# Fitting a minibinder to an AraC/XylS-type domain

The surface this binder covers is a patch of helices and neighbouring loops on an HTH AraC/XylS-type domain-containing protein from Bacilli. It mixes hydrophobic side chains with polar and charged ones. The binder is a 77-residue minibinder that meets the patch with its second and third helices and nearby loops.

Target: MLNKMNEVMHYIENHLIDNLDLDKKVPQITGESLSQFKKIFLFISNITLLEYIRKRRLTLAAYDLRERRMKVIDVAIKYRYSSPDSFTKAFYNFHQVTPSMVYEQNIQIKSFAPIFFKQQ

Starting binder: MKLTKEQRKEIVKREVRLFRKAVRASGNNKAFDFDKDLADFVASLKSQGYFFSKKEYKSLFRDFLLELLNNPDELEQ

Here is the predicted structure of the unmutated complex.
């Protein structure tokens, strides 16, 4: 059961731009409810699973803007934001710069690494 | 009193061994329940003379869960 948590983390990382459908995938992988998985995740990682996913998406979004030269609206759509305005607000709250600034300038961005559970 | 890194590892490994033994004794029918298993872990430590703050019990439980995740159950006993 708990040895399957890293399989969930791999699923999340590989499907960050997809509809994750965690209510079905977490029980399929682990045999435990999404509710129990969220409690374990929050306890081990000190952030909520939802916030983890948001941080991962915003990190990758910044790389898409800066490195892949994707336009702000296309990145917002790719990462499943309901509007460019909601994307810009979330992006600014995380990176402390706007998506337009990252796209137009080669500025420093925040990076949040994937979480995998290790002994130690 | 704070535990050393080695003391923490020994306590955690012992608790993992005990937990896995209990699961095997149940015929692998024991479902994980975060709140209940945390309470059982704390009770187990208290029964062994370990009296810590709530924060320290949770810190040890975190290491316990990580050990379970990263070291598959092999026949240790």
């Amino acid at each position: 059961m708990l040895n399957k948590m890293n399989e969930v983390m791999h699923y999340i990382e590989n499907h960050l731009i997809d509809n994750l459908d965690l209510d079905k995938k977490v029980p399929q992988i682990t045999g435990e409810s999404l509710s129990q998985f969220k409690k374990i995740f929050l306890f081990i990682s000190n952030i909520t699973l939802l916030e983890y996913i948001r941080k991962r998406r915003l990190t990758l979004a910044a790389y898409d803007l800066r490195e892949r030269r994707m336009k702000v609206i296309d990145v917002a759509i790719k990462y499943r934001y309901s509007s460019p305005d909601s994307f810009t607000k979330a992006f600014y709250n995380f990176h402390q710069v706007t998506p337009s600034m990252v796209y137009e300038q080669n500025i420093q961005i925040k990076s949040f690494a994937p979480i995998f559970f290790k002994q130690q | 009193m704070k535990l050393t890194k080695e003391q923490r590892k020994e306590i955690v490994k012992r608790e993992v061994r005990l937990f896995r033994k209990a699961v095997r004794a149940s015929g692998n029918n024991k479902a994980f329940d975060f709140d209940k298993d945390l309470a059982d872990f704390v009770a187990s430590l208290k029964s062994q003379g370990y009296f810590f703050s709530k924060k320290e019990y949770k810190s040890l439980f975190r290491d316990f869960l990580l050990e379970l995740l990263n070291n598959p159950d092999e026949l240790e006993q």

All structures here are computer models, and all binding outcomes are predicted from them rather than measured. Each mutant makes one change to the best design so far and is compared with it.

## The binder's third helix

We begin with E to A at position 67, where the glutamate only grazes the target's Q119. The mutation is predicted to be neutral for binding. The alanine makes no lasting contact, suggesting that the glutamate contributes little. The starting design stays.

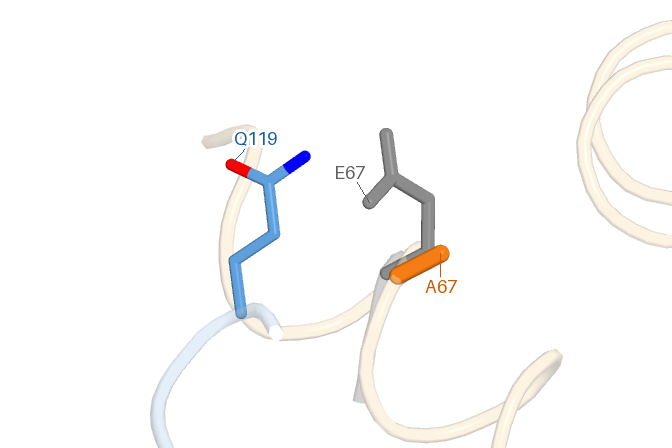
E to A at position 67 near the target's Q119, with the old side chain gray, the new one orange and target residues blue. The close-ups each come from a single predicted structure, whose polar contacts are dashed; the description keeps to bonds found in a majority of the models.

Next is L to F at position 69, whose leucine rests against the target's L2, M5 and F117. In the prediction, this mutant binds just like the starting design. The phenylalanine touches the target's M5, E32 and I40, and its backbone hydrogen-bonds to that of K4. Meanwhile, the binder's F32, L68 and N70 lose contact with the target's M1, L2 and K118, respectively. Gains and losses seem to cancel, and the leucine stays.

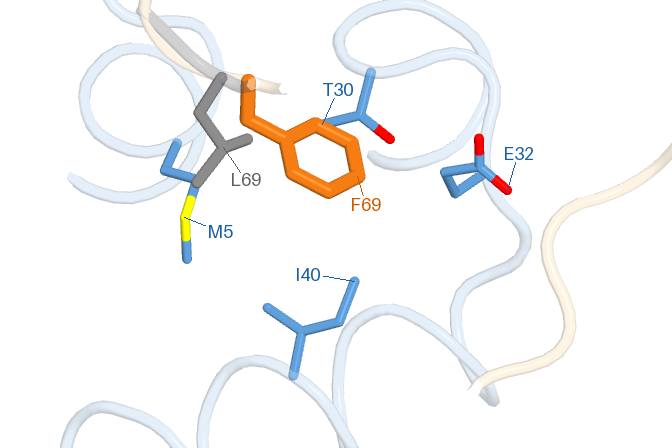
L to F at position 69, with the old binder overlaid on the new pose, near the target's M5, T30, E32 and I40.

L to A at position 65 shortens a side chain lying against the target's F43 and I44. The binder bearing it is expected to engage the target less tightly than the starting design does. No reliable bound arrangement emerges. Alanine is probably too short to cover these hydrophobic residues, so L65 is retained.

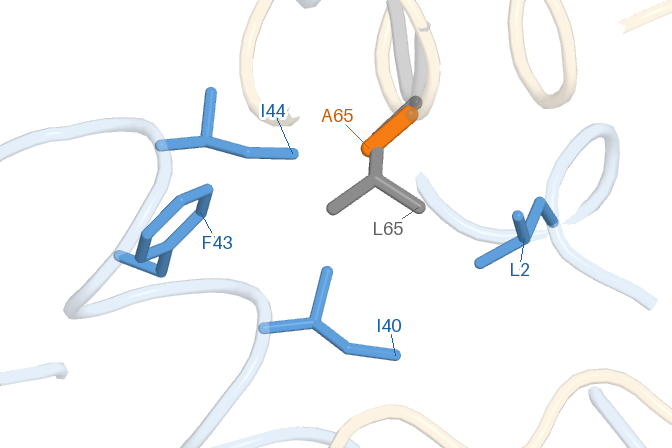
L to A at position 65, overlaid on the earlier pose, near the target's L2, I40, F43 and I44.

## The second and third helices together

In the second helix comes F to E at position 34. The phenylalanine contacts the target's K39, I40 and F43, and its backbone hydrogen-bonds to Q36. The mutation is predicted to be unfavorable for binding, and the model cannot place the mutant with confidence. Although the target's K39 offers an opposite charge, glutamate likely makes a poor substitute for a ring against I40 and F43. F34 stays.

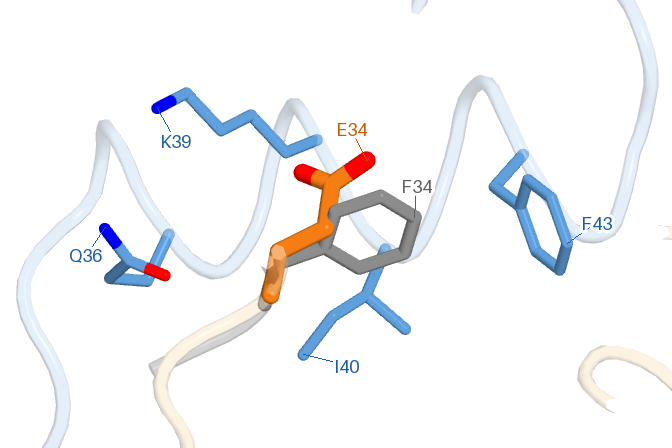
F to E at position 34, overlaid on the earlier pose, near the target's Q36, K39, I40 and F43.

With L to S at position 66, we replace a leucine that leans on the target's I44. This mutant is modelled to bind more loosely, with no dependable docked position. A small polar serine presumably leaves I44 poorly covered, and the mutation is dropped.

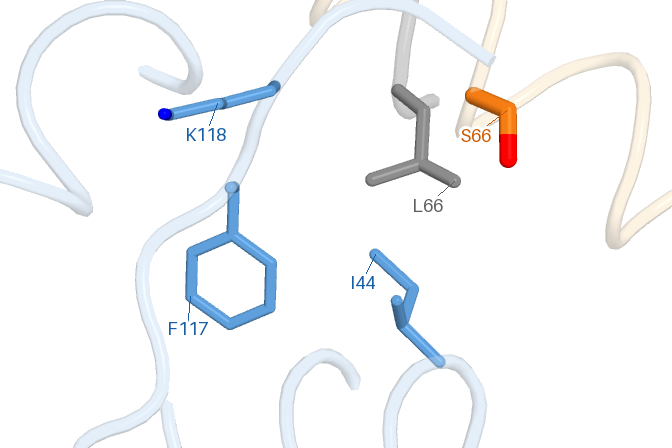
L to S at position 66, near the target's I44, F117 and K118.

F to W at position 61 enlarges a ring that sits against the target's F43. The binder bearing it is predicted to engage the target more tightly than the starting design does. The tryptophan keeps the same partner, while the binder's F32 exchanges contact with the target's M1 for E32. The broader ring may cover F43 more fully. This mutant becomes the best design so far.

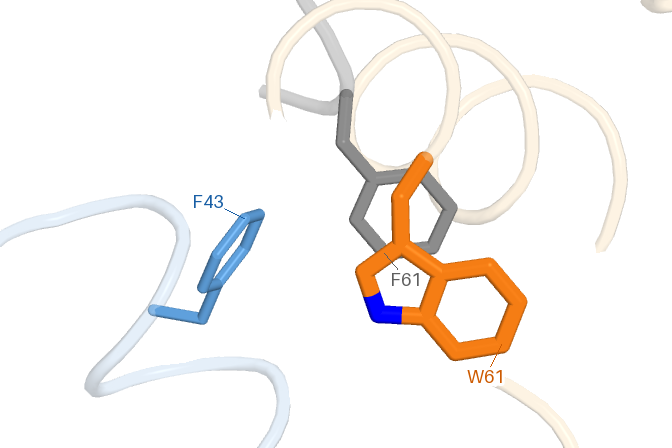
F to W at position 61, beside the target's F43.

S to A at position 47 alters a second-helix residue with no persistent target contact. The computed effect on binding is neutral. The alanine also stays clear of the target, which probably explains the result, although the binder's L66 now reaches the target's F117. The serine remains.

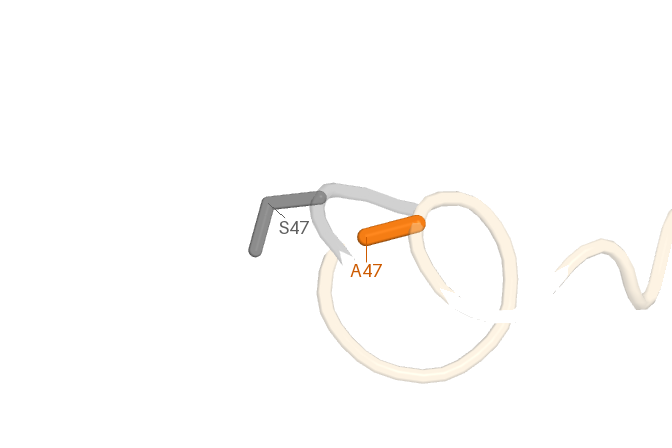
S to A at position 47, with no target residue close enough to be drawn.

F to Q at position 34 again replaces the residue that meets the target's Q36, K39, I40 and F43. This mutant is predicted to bind far more loosely than the best design so far, and its placement is uncertain. Glutamine is uncharged, so charge alone is unlikely to explain the earlier glutamate result. Both point to a need for a large hydrophobic side chain, and F34 is kept.

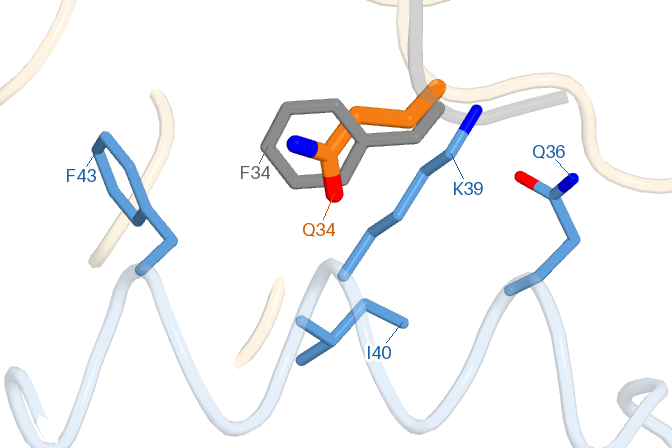
F to Q at position 34, overlaid on the earlier pose, near the target's Q36, K39, I40 and F43.

## The loop and the edges of the patch

Just before the second helix, D to P at position 33 changes a loop residue that only brushes the target's Q36. The binder bearing it is expected to engage the target far less tightly, and no trustworthy complex emerges. So light a contact hardly explains the loss. Proline restricts the backbone and lacks an amide hydrogen, so it may misplace the binder's neighbouring F32 and F34. D33 stays.

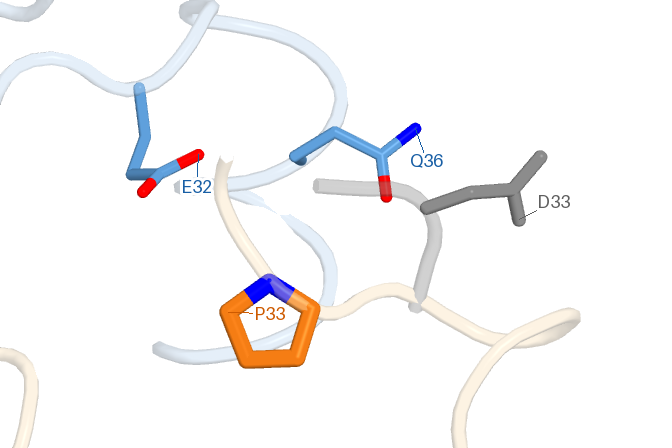
D to P at position 33, overlaid on the earlier pose, near the target's E32 and Q36.

In the same loop, A to M at position 31 lengthens a residue that has no regular target partner. The mutation is predicted to be neutral for binding. The methionine just skims the target's G31 and E32, apparently burying too little surface to matter. It is not carried forward.

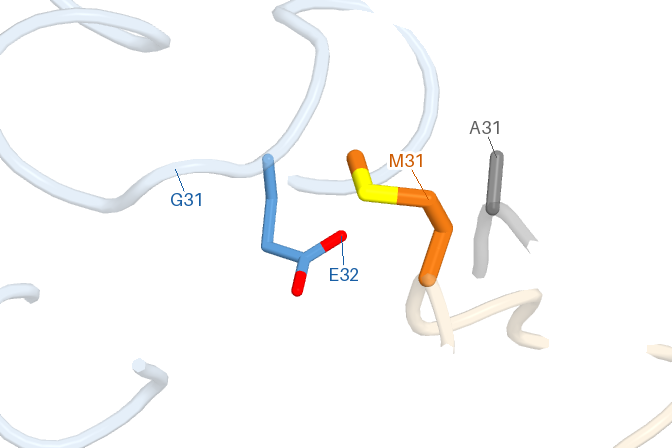
A to M at position 31, near the target's G31 and E32.

Back in the third helix, R to S at position 62 removes a long side chain that lies against the target's F43. This mutant is computed to bind more loosely. The serine scarcely reaches F43, which suggests that arginine's hydrocarbon stretch supplies useful packing despite its charged tip. R62 is retained.

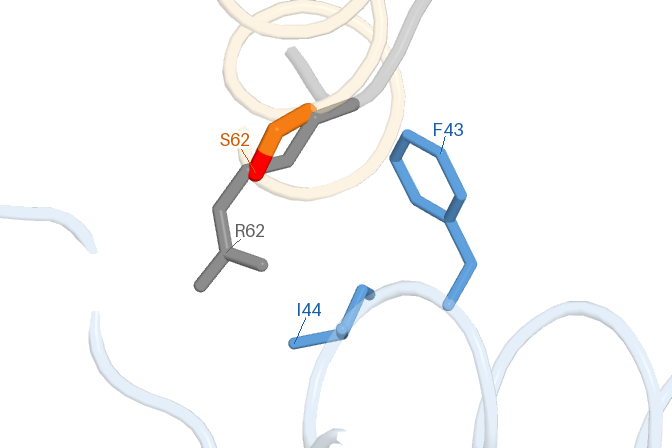
R to S at position 62, near the target's F43 and I44.

## The end of the third helix

For E to Y at position 67, we return to a glutamate that has no stable target contact in the best design so far. The binder bearing the tyrosine is predicted to engage the target more tightly. The ring only grazes the target's Q119, so the contacts do not explain the gain. Since alanine was neutral here in the starting design, removing the charge is probably not the whole reason. Y67 joins W61 in the best design so far.

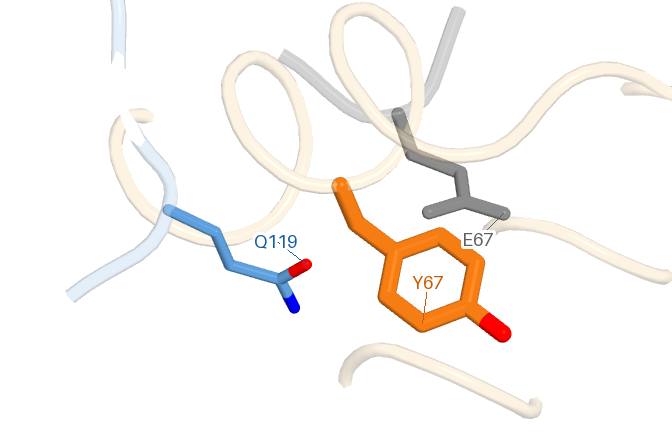
E to Y at position 67, near the target's Q119.

L to W at position 66 puts a bulky ring in place of the leucine against the target's I44. The mutation is predicted to be unfavorable for binding. The tryptophan touches both I44 and F117 on the target. The binder's R62 gains hydrogen bonds to the backbone of the target's F43 and I44, and L65 regains contact with I44, but N71 loses its hydrogen bond to the target's Q119. Extra contacts need not mean a better fit. Given the serine result, the site seems to suit a medium-sized hydrophobic residue, and L66 stays.

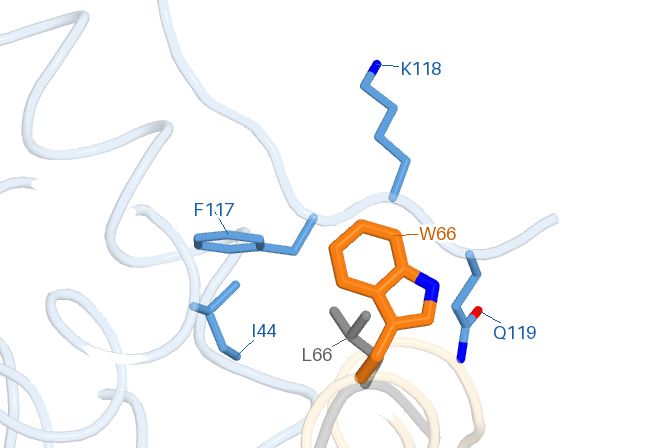
L to W at position 66, near the target's I44, F117, K118 and Q119.

L to I at position 69 reshapes the side chain touching the target's L2, M5 and F117 without changing its size. This mutant is predicted to bind far more tightly. The isoleucine keeps those partners, while the binder's L66 gains contact with the target's F117 and N70 hydrogen-bonds to that residue's backbone. Branching closer to the backbone may let the helix settle more snugly than leucine or phenylalanine allows. I69 is carried forward with W61 and Y67.

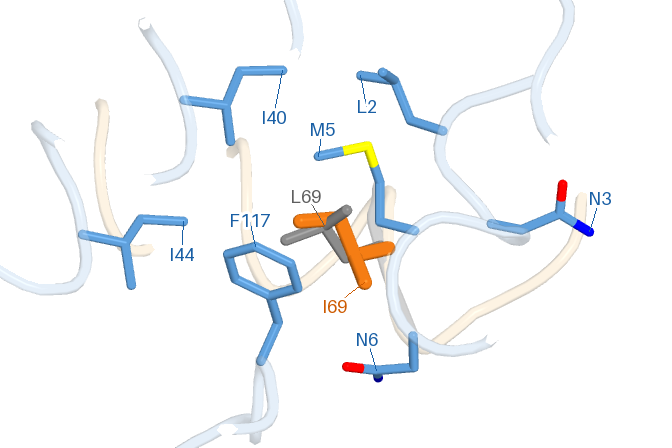
L to I at position 69, among target residues including L2, M5 and F117.

I to N at position 69 then places a similarly sized amide where the isoleucine meets the target's L2, M5 and F117. The binder bearing it is expected to engage the target far less tightly than the best design so far does. The asparagine touches the target's N3 and M5 and hydrogen-bonds to the backbone of M5, but leaves L2 and F117. The binder's N70 also loses its hydrogen bond to the target's F117. New contacts from the binder's F32 to the target's E32, and from Y67 to Q119, evidently cannot offset the lost hydrophobic fit. I69 stays.

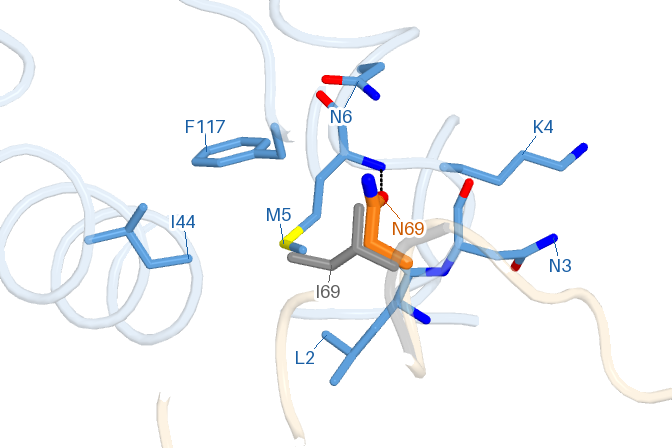
I to N at position 69, among target residues including L2, N3, M5 and F117.

Just past the helix, N to H at position 71 replaces an asparagine that hydrogen-bonds to the target's Q119. The mutation is predicted to be neutral for binding. The histidine only brushes Q119, while the binder's L66 picks up the target's K118 and Q119. The hydrogen bond appears dispensable or compensated, and N71 remains.

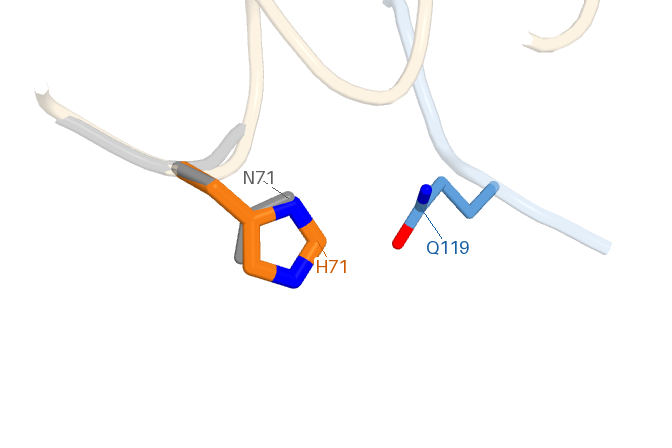
N to H at position 71, near the target's Q119.

## The whole interface

The best design overall combines F to W at position 61, E to Y at position 67 and L to I at position 69. It is predicted to bind far more tightly than the starting design, and its interface is modelled with confidence.

Final binder: MKLTKEQRKEIVKREVRLFRKAVRASGNNKAFDFDKDLADFVASLKSQGYFFSKKEYKSLWRDFLLYLINNPDELEQ

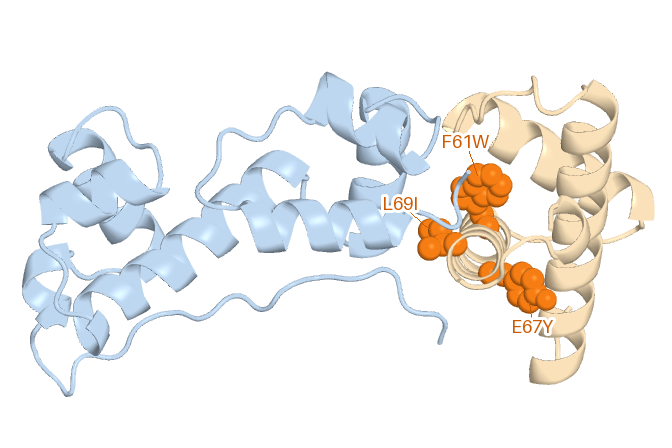
The final complex, with the target pale blue, the binder pale orange and side chains that differ from the start shown as orange spheres.

The predictions favor a binder that covers two neighbouring hydrophobic areas. Around the target's I40, F43 and I44, they favor aromatic rings at binder positions 34 and 61, a long side chain such as arginine at 62, and leucines at 65 and 66. Against the target's L2, M5 and F117, they favor isoleucine at 69, where shape seems to matter as well as hydrophobicity. Tyrosine is preferred at 67, for reasons that remain unclear.

Polar contacts border this core: the binder's D35 forms a salt bridge with the target's K39, though it is never varied, and N70 hydrogen-bonds to the backbone of the target's F117. Binder positions 31, 47 and 71 tolerate the substitutions tried. The predictions argue against polar replacements at 34, 66 or 69, short side chains at 62 or 65, tryptophan at 66, and proline at 33.